# Reshaping a minibinder for lactoylglutathione lyase

The target, a bacterial lactoylglutathione lyase: MASQLFLNLPVQDLQRSVGFFTALGFTFNPDFTDENATCMVVNENAYVMLLVEAYFKTFTTKEVAGTSGSAEAIIAYSVDSREAVDQAVQTALANGGSASQDAQDYGFMYNHSFQDPDGHLWEVFWMDPAGPPAGSPSGEDPAGPQS

The starting binder, 94 residues long: SPQLPPDTELSYAEFRRVATMIKDDRANQIREEAAAKGFSRRRLRRILREQRRLSEAALAAAREIARTGTRPITVESMTNANARIREEIDRLLQ

Predicted structure:
């Protein structure tokens, strides 16, 4: 059976975060939802548990890391098109998120980023299913030409 | 946003991060295609192992270029490395 990922993410205001991620098109599993926590579904194998900070603290003796001026992680998820990448960022900015890095378009991959209302770093990207175009080797290829 | 020019310089860290994301996305596509074609688990494992080997070789080459500073790593460098890996893996999927 494939492993599942549950990312536990501390939030200051659960309903604010639910509203934000609902606007981005995420859904939630109601079976794991109460006043302290909810389960956001990324896909069948990846979930983000949004936990009120006081509840998050019951699982550790460490301080919750601040997001003002520091970061520990970037949470990246894929979408179906370049247009969907930009739409996600525009939606985030319109619904209580904030800017992060500028968009980067590698051709075969396009990514952009935002911060959620708690200052967590998010990246949203699209990967061309056709892959990179065939190219002629140059002297600048790290792997070098194949024979 | 306009597409980055091919000669845009990348740090090794950026090259490694993006190349790893491409590899993992491609591995999912390989599993889907193998399932659709009815490949044995042994054949699938060999293809995934070969993709990992090729990806690790590309990363090792990029790391050496970054260490020596002999030339820049660019968007074109990443495009060409990934195209070569894709061509070899597509051959194995036939």
């Amino acid at each position: 059976m494939a492993s599942q990922l549950f990312l536990n993410l501390p939030v200051q205001d659960l309903q604010r975060s639910v509203g934000f991620f609902t606007a981005l098109g995420f859904t939630f599993n109601p079976d794991f939802t109460d006043e302290n926590a909810t389960c956001m579904v990324v896909n069948e194998n990846a979930y983000v548990m949004l936990l009120v900070e006081a509840y998050f603290k019951t699982f550790t003796t460490k301080e919750v890391a601040g997001t003002s001026g520091s970061a520990e992680a970037i949470i990246a998820y894929s979408v179906d098109s370049r247009e969907a990448v930009d739409q996600a960022v525009q939606t985030a900015l319109a619904n209580g998120g904030s800017a992060s890095q500028d968009a980067q378009d590698y051709g075969f991959m396009y990514n952009h980023s935002f911060q959620d209302p708690d200052g967590h770093l998010w990246e949203v990207f699209w990967m061309d299913p056709a892959g990179p175009p065939a190219g002629s080797p140059s002297g600048e290829d790290p792997a070098g030409p194949q024979s | 946003s306009p597409q980055l020019p091919p000669d845009t310089e990348l740090s090794y860290a950026e090259f490694r991060r993006v190349a790893t994301m491409i590899k993992d996305d491609r591995a999912n596509q390989i599993r889907e295609e193998a399932a659709a074609k009815g490949f044995s688990r042994r054949r699938l494992r060999r293809i995934l192992r070969e993709q990992r080997r090729l990806s690790e070789a590309a990363l090792a080459a990029a790391r050496e270029i970054a260490r020596t500073g002999t030339r820049p790593i660019t968007v074109e460098s990443m495009t060409n490395a990934n195209a070569r890996i894709r061509e070899e893996i597509d051959r194995l999927l036939q």

The site combines target strand residues M109, E123, F125 and M127 with a loop around Y106 and F108 and a proline-rich tail running on from P129. The binder meets it mainly through its N-terminal loop and helices 1 and 3. All structures and binding changes here are computed predictions, not laboratory measurements.

Each variant is built on, and compared with, the best design so far, called the current lead. Substitutions are always in the binder.

## L10W

Problem: Binder loop residue L10 only grazes target Y106. Does predicted binding go down with tryptophan here?

Solution: Yes, it goes down, and the starting design remains the current lead. The variant cannot be placed reliably on the target. The large ring may not fit, but there are no dependable contacts to confirm that.

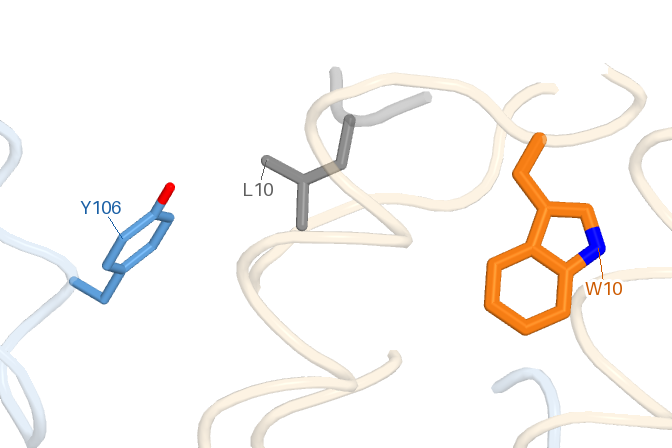
L10W overlaid on the starting pose near target Y106, with the old side chain gray, the new one orange and target residues blue. Dashes in these pictures mark polar contacts in a single prediction; the text counts only contacts that most of the models share.

## D25F

Problem: D25, in binder helix 1, rests against target M127. What does phenylalanine here mean for binding?

Solution: Greatly enhanced predicted binding, so D25F is carried forward. F25 still meets M127, while binder Q29 and N80 gain hydrogen bonds to the backbone of target P129 and E140, respectively. An aromatic ring probably suits the nonpolar methionine better than a carboxylate, which is costly to shield from water.

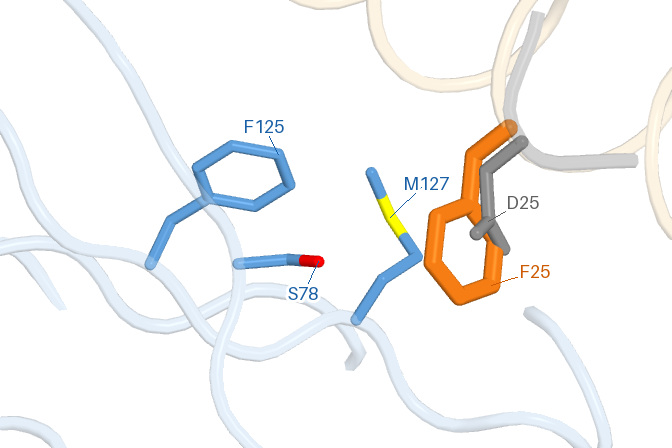
D25F with target S78, F125 and M127.

## R71P+R84M

Problem: Binder loop residue R71 brushes target D141 and P142, and R84 in helix 3 forms a salt bridge with D141. What is the expected outcome of replacing both?

Solution: Probably unchanged binding, and the current lead stays. Neither new residue holds a contact, and binder F15, I65 and S77 leave target P142, while binder V18 gains target M109. This stretch of the tail seems to contribute little.

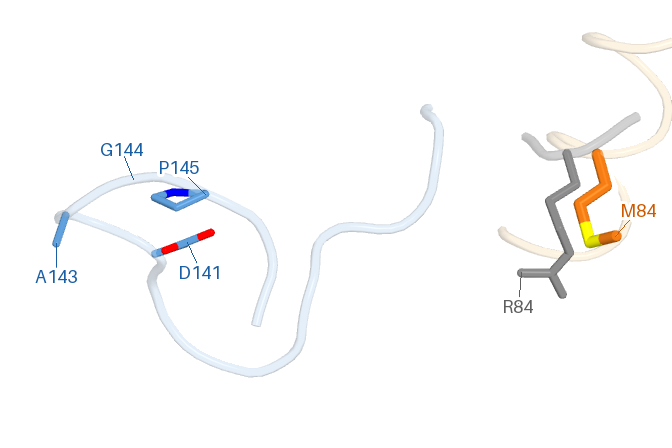
R84M with target D141, A143, G144 and P145.

## L4K+E14R

Problem: Binder loop residue L4 lies against target D105 and Y106, with a hydrogen bond between its backbone and that of D105. E14, in helix 1, hydrogen-bonds to Y106. Does predicted binding fall when both become positively charged?

Solution: Yes, it falls steeply, and the pair is dropped. No reliable bound arrangement emerges. The changes may disturb the fit around target Y106, but this variant cannot separate their effects.

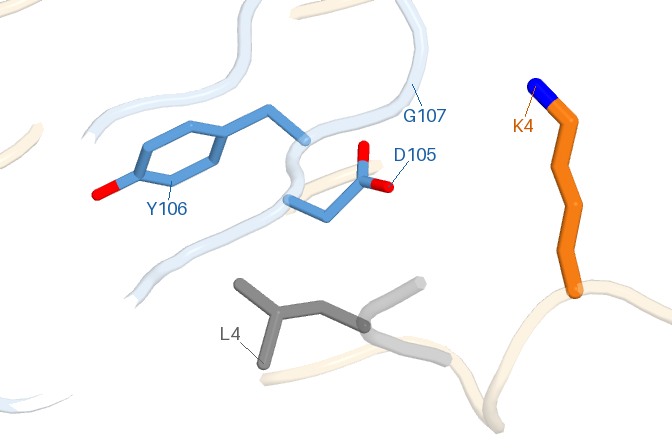
L4K overlaid on the current lead's pose, with target D105, Y106 and G107.

## R84S

Problem: Binder R84 still forms its salt bridge with target D141. What is the consequence of shortening it to serine?

Solution: Essentially unaltered predicted binding, so R84 stays. The salt bridge disappears, as does the hydrogen bond from binder N80 to target E140. An ion pair with a presumably mobile tail may be worth little when water can satisfy both charges.

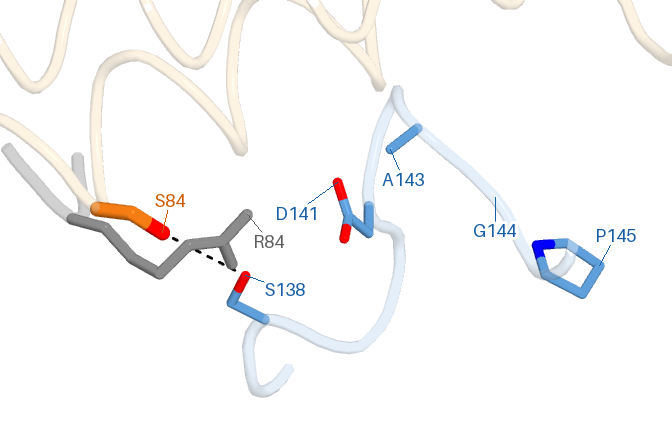
R84S with target S138, D141, A143, G144 and P145.

## Q3L+N82L

Problem: Binder loop residue Q3 sits against target D105 and G107, while N82 in helix 3 just reaches target P132. What should we expect from leucine at both positions?

Solution: Probably improved binding, and both substitutions join the current lead. L3 keeps contact with D105, and L82 meets target F108. The binder resettles, bringing its S1 to target Y110 and its V18 to target F108 and M109, while giving up contacts with target P142. Better nonpolar packing around F108 is a plausible cause, though neither substitution is tested alone.

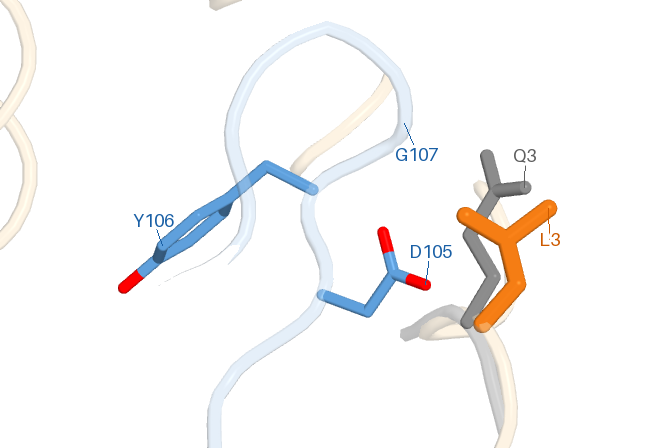
Q3L with target D105, Y106 and G107.

## I22Y

Problem: I22, in binder helix 1, nestles among target F108, M127 and P132. Does tyrosine lower predicted binding?

Solution: No, it rises instead, and I22Y is kept. Y22 retains M127 and P132 but leaves F108 as the binder repositions. Binder R86 moves from target P129 and A130 toward G131 and a hydrogen bond with the P132 backbone. Aromatic rings often sit well against proline and methionine, which may explain the gain, though the rearrangement could also contribute.

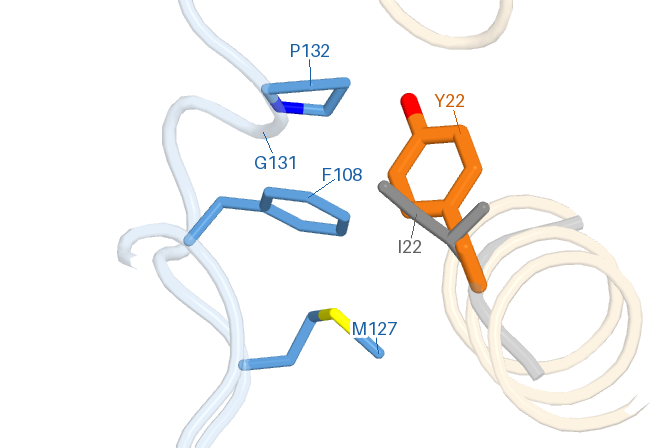
I22Y with target F108, M127, G131 and P132.

## E87K

Problem: E87, in binder helix 3, makes only glancing contact with target A134. What does reversing its charge do to binding?

Solution: Predicted binding is about the same, and E87 stays. K87 finds no lasting partner, so this position is probably too peripheral for its charge to matter.

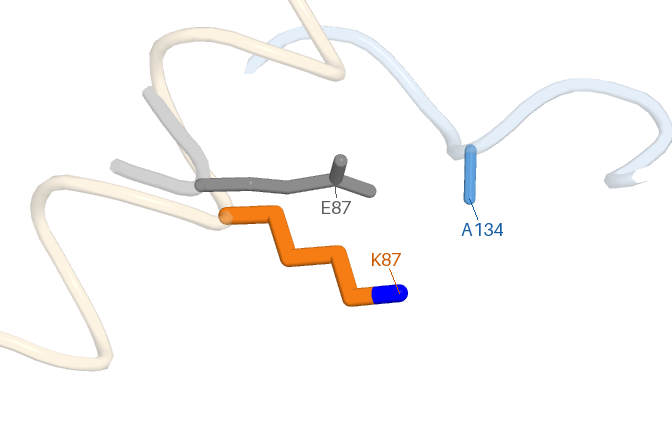
E87K with target A134.

## L4K

Problem: Binder L4 still lies along target D105 and Y106, backbone bonded to D105. What is the expected outcome of lysine on its own?

Solution: Probably unchanged binding, so L4 stays. K4 preserves the backbone bond and Y106 contact and adds a hydrogen bond to target Q104. Its long carbon chain may stand in for leucine. The earlier loss with L4K+E14R therefore points toward E14R or the combination, although the current lead has since changed.

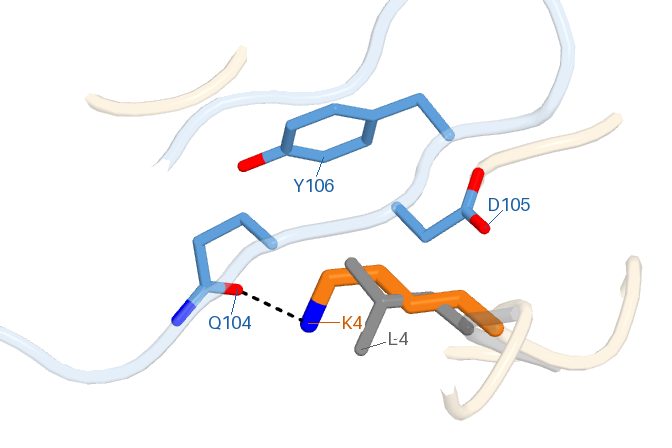
L4K with target Q104, D105 and Y106.

## L3E

Problem: Binder loop residue L3 leans on target D105. Does predicted binding drop with glutamate here?

Solution: No, it stays level, and L3 is retained. E3 touches target D105 and G107 despite the neighboring negative charges, perhaps because water screens the repulsion. This tolerance suggests, without proving, that N82L supplies most of the Q3L+N82L gain.

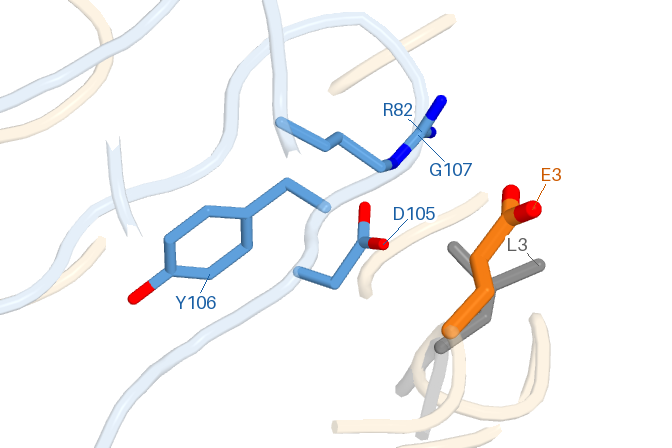
L3E with target R82, D105, Y106 and G107.

## E14W

Problem: In the current lead, E14 of helix 1 only skims target Y106. How does tryptophan affect binding?

Solution: It reduces predicted binding and is set aside. W14 makes only faint contact with target Q101 and Y106. Elsewhere, binder V75 gains target Y106 and binder T79 loses target P132. The ring may disturb the fit without earning much packing, but the contacts offer no clear explanation.

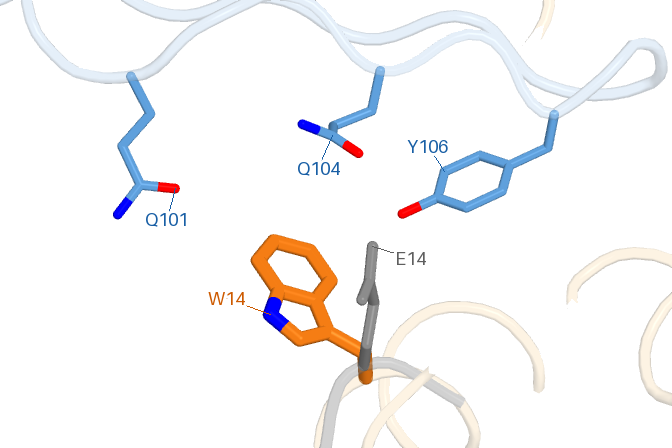
E14W with target Q101, Q104 and Y106.

## F25G

Problem: F25, in binder helix 1, presses against target M127. What should we expect from glycine?

Solution: Probably diminished binding, so F25 stays. G25 no longer holds M127, and a regained contact between binder S77 and target P142 does not compensate. With aspartate and glycine both faring worse than phenylalanine, substantial nonpolar surface seems to matter here. Glycine may also loosen the helix.

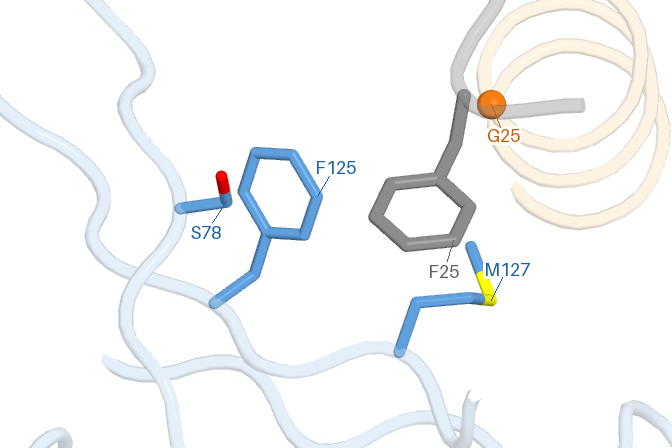
F25G with target S78, F125 and M127.

## R71N+N80I

Problem: Binder loop residue R71 now has no consistent target partner, and N80 in helix 3 lightly brushes target G135. Does predicted binding go down when both are replaced?

Solution: No, it holds level, and neither substitution is kept. N71 remains unengaged and I80 merely grazes G135. Isoleucine probably has too little surface to bury here.

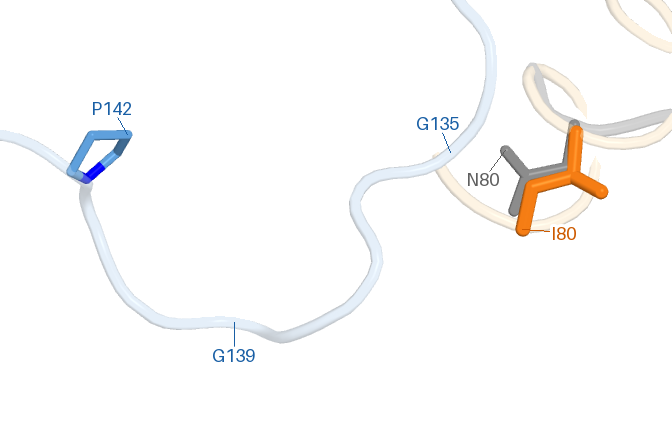
N80I with target G135, G139 and P142.

## L4F

Problem: Binder L4 contacts target D105 and Y106. What is the consequence of an aromatic ring at this loop position?

Solution: Essentially unaltered predicted binding, leaving the current lead in place. F4 spreads across target Q104, D105 and Y106 and keeps the backbone bond to D105. Leucine, lysine and phenylalanine all preserve that bond and reach Y106, which may be why they fare alike.

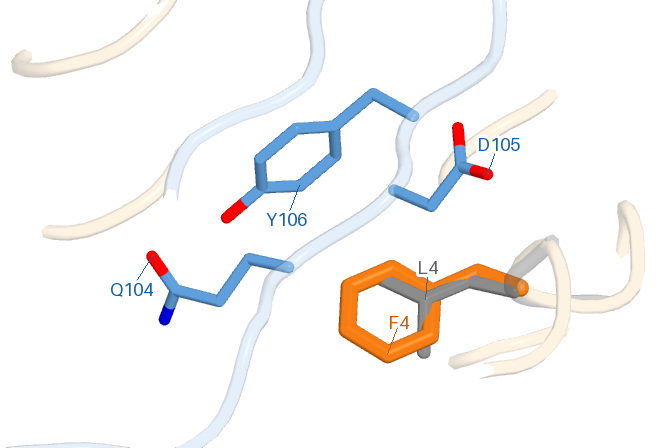
L4F with target Q104, D105 and Y106.

## R84K+R86A

Problem: In binder helix 3, R84 now just reaches target P142 and A143. R86 lies over target G131 and P132 and hydrogen-bonds to the P132 backbone. What is the expected outcome of changing both?

Solution: Probably unchanged binding, and both arginines stay. K84 grazes target D141, while A86 holds no contact. The R86 interactions appear dispensable, perhaps because other binder residues already cover P132.

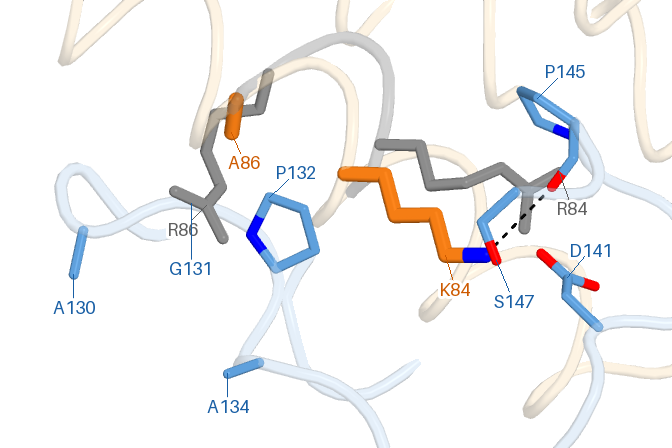
R84K+R86A with target A130, G131, P132, A134, D141, P145 and S147.

## The final design

The best design carries Q3L+I22Y+D25F+N82L. It has a confidently modelled interface and is predicted to bind far better than the start.

Its sequence: SPLLPPDTELSYAEFRRVATMYKDFRANQIREEAAAKGFSRRRLRRILREQRRLSEAALAAAREIARTGTRPITVESMTNALARIREEIDRLLQ

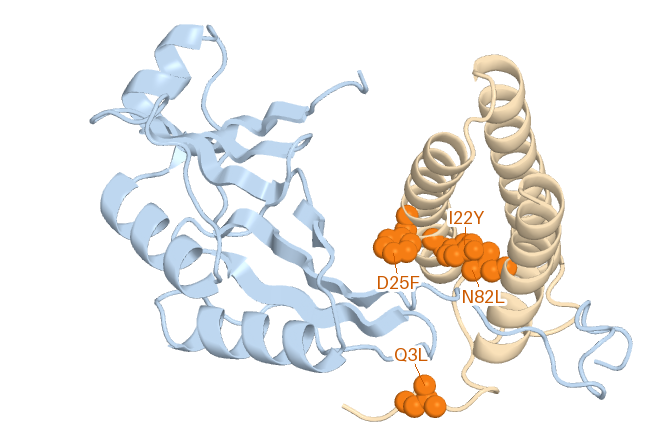
The final complex, with the target pale blue, the binder pale orange and side chains that differ from the start as orange spheres.

## What this target wants from a binder

The predictions favor nonpolar coverage of target F108, M127 and P132. In binder helix 1, that means phenylalanine at 25 against M127 and tyrosine at 22 against M127 and P132. In helix 3, leucine at 82 appears to suit F108 and P132, though its evidence comes from a paired substitution.

Binder V18, M21, M78, T79 and A83 extend this surface, and binder R17 forms a salt bridge with target E123, but none of these is varied. Binder position 4 accepts quite different side chains, each keeping the backbone bond to target D105 and contact with Y106.

The changes tried at binder positions 71, 80, 84, 86 and 87 make little difference, and contacts with target D141 and P142 seem expendable. The predictions argue against aspartate or glycine at binder position 25, tryptophan at 10 or 14, and, less certainly, arginine at 14.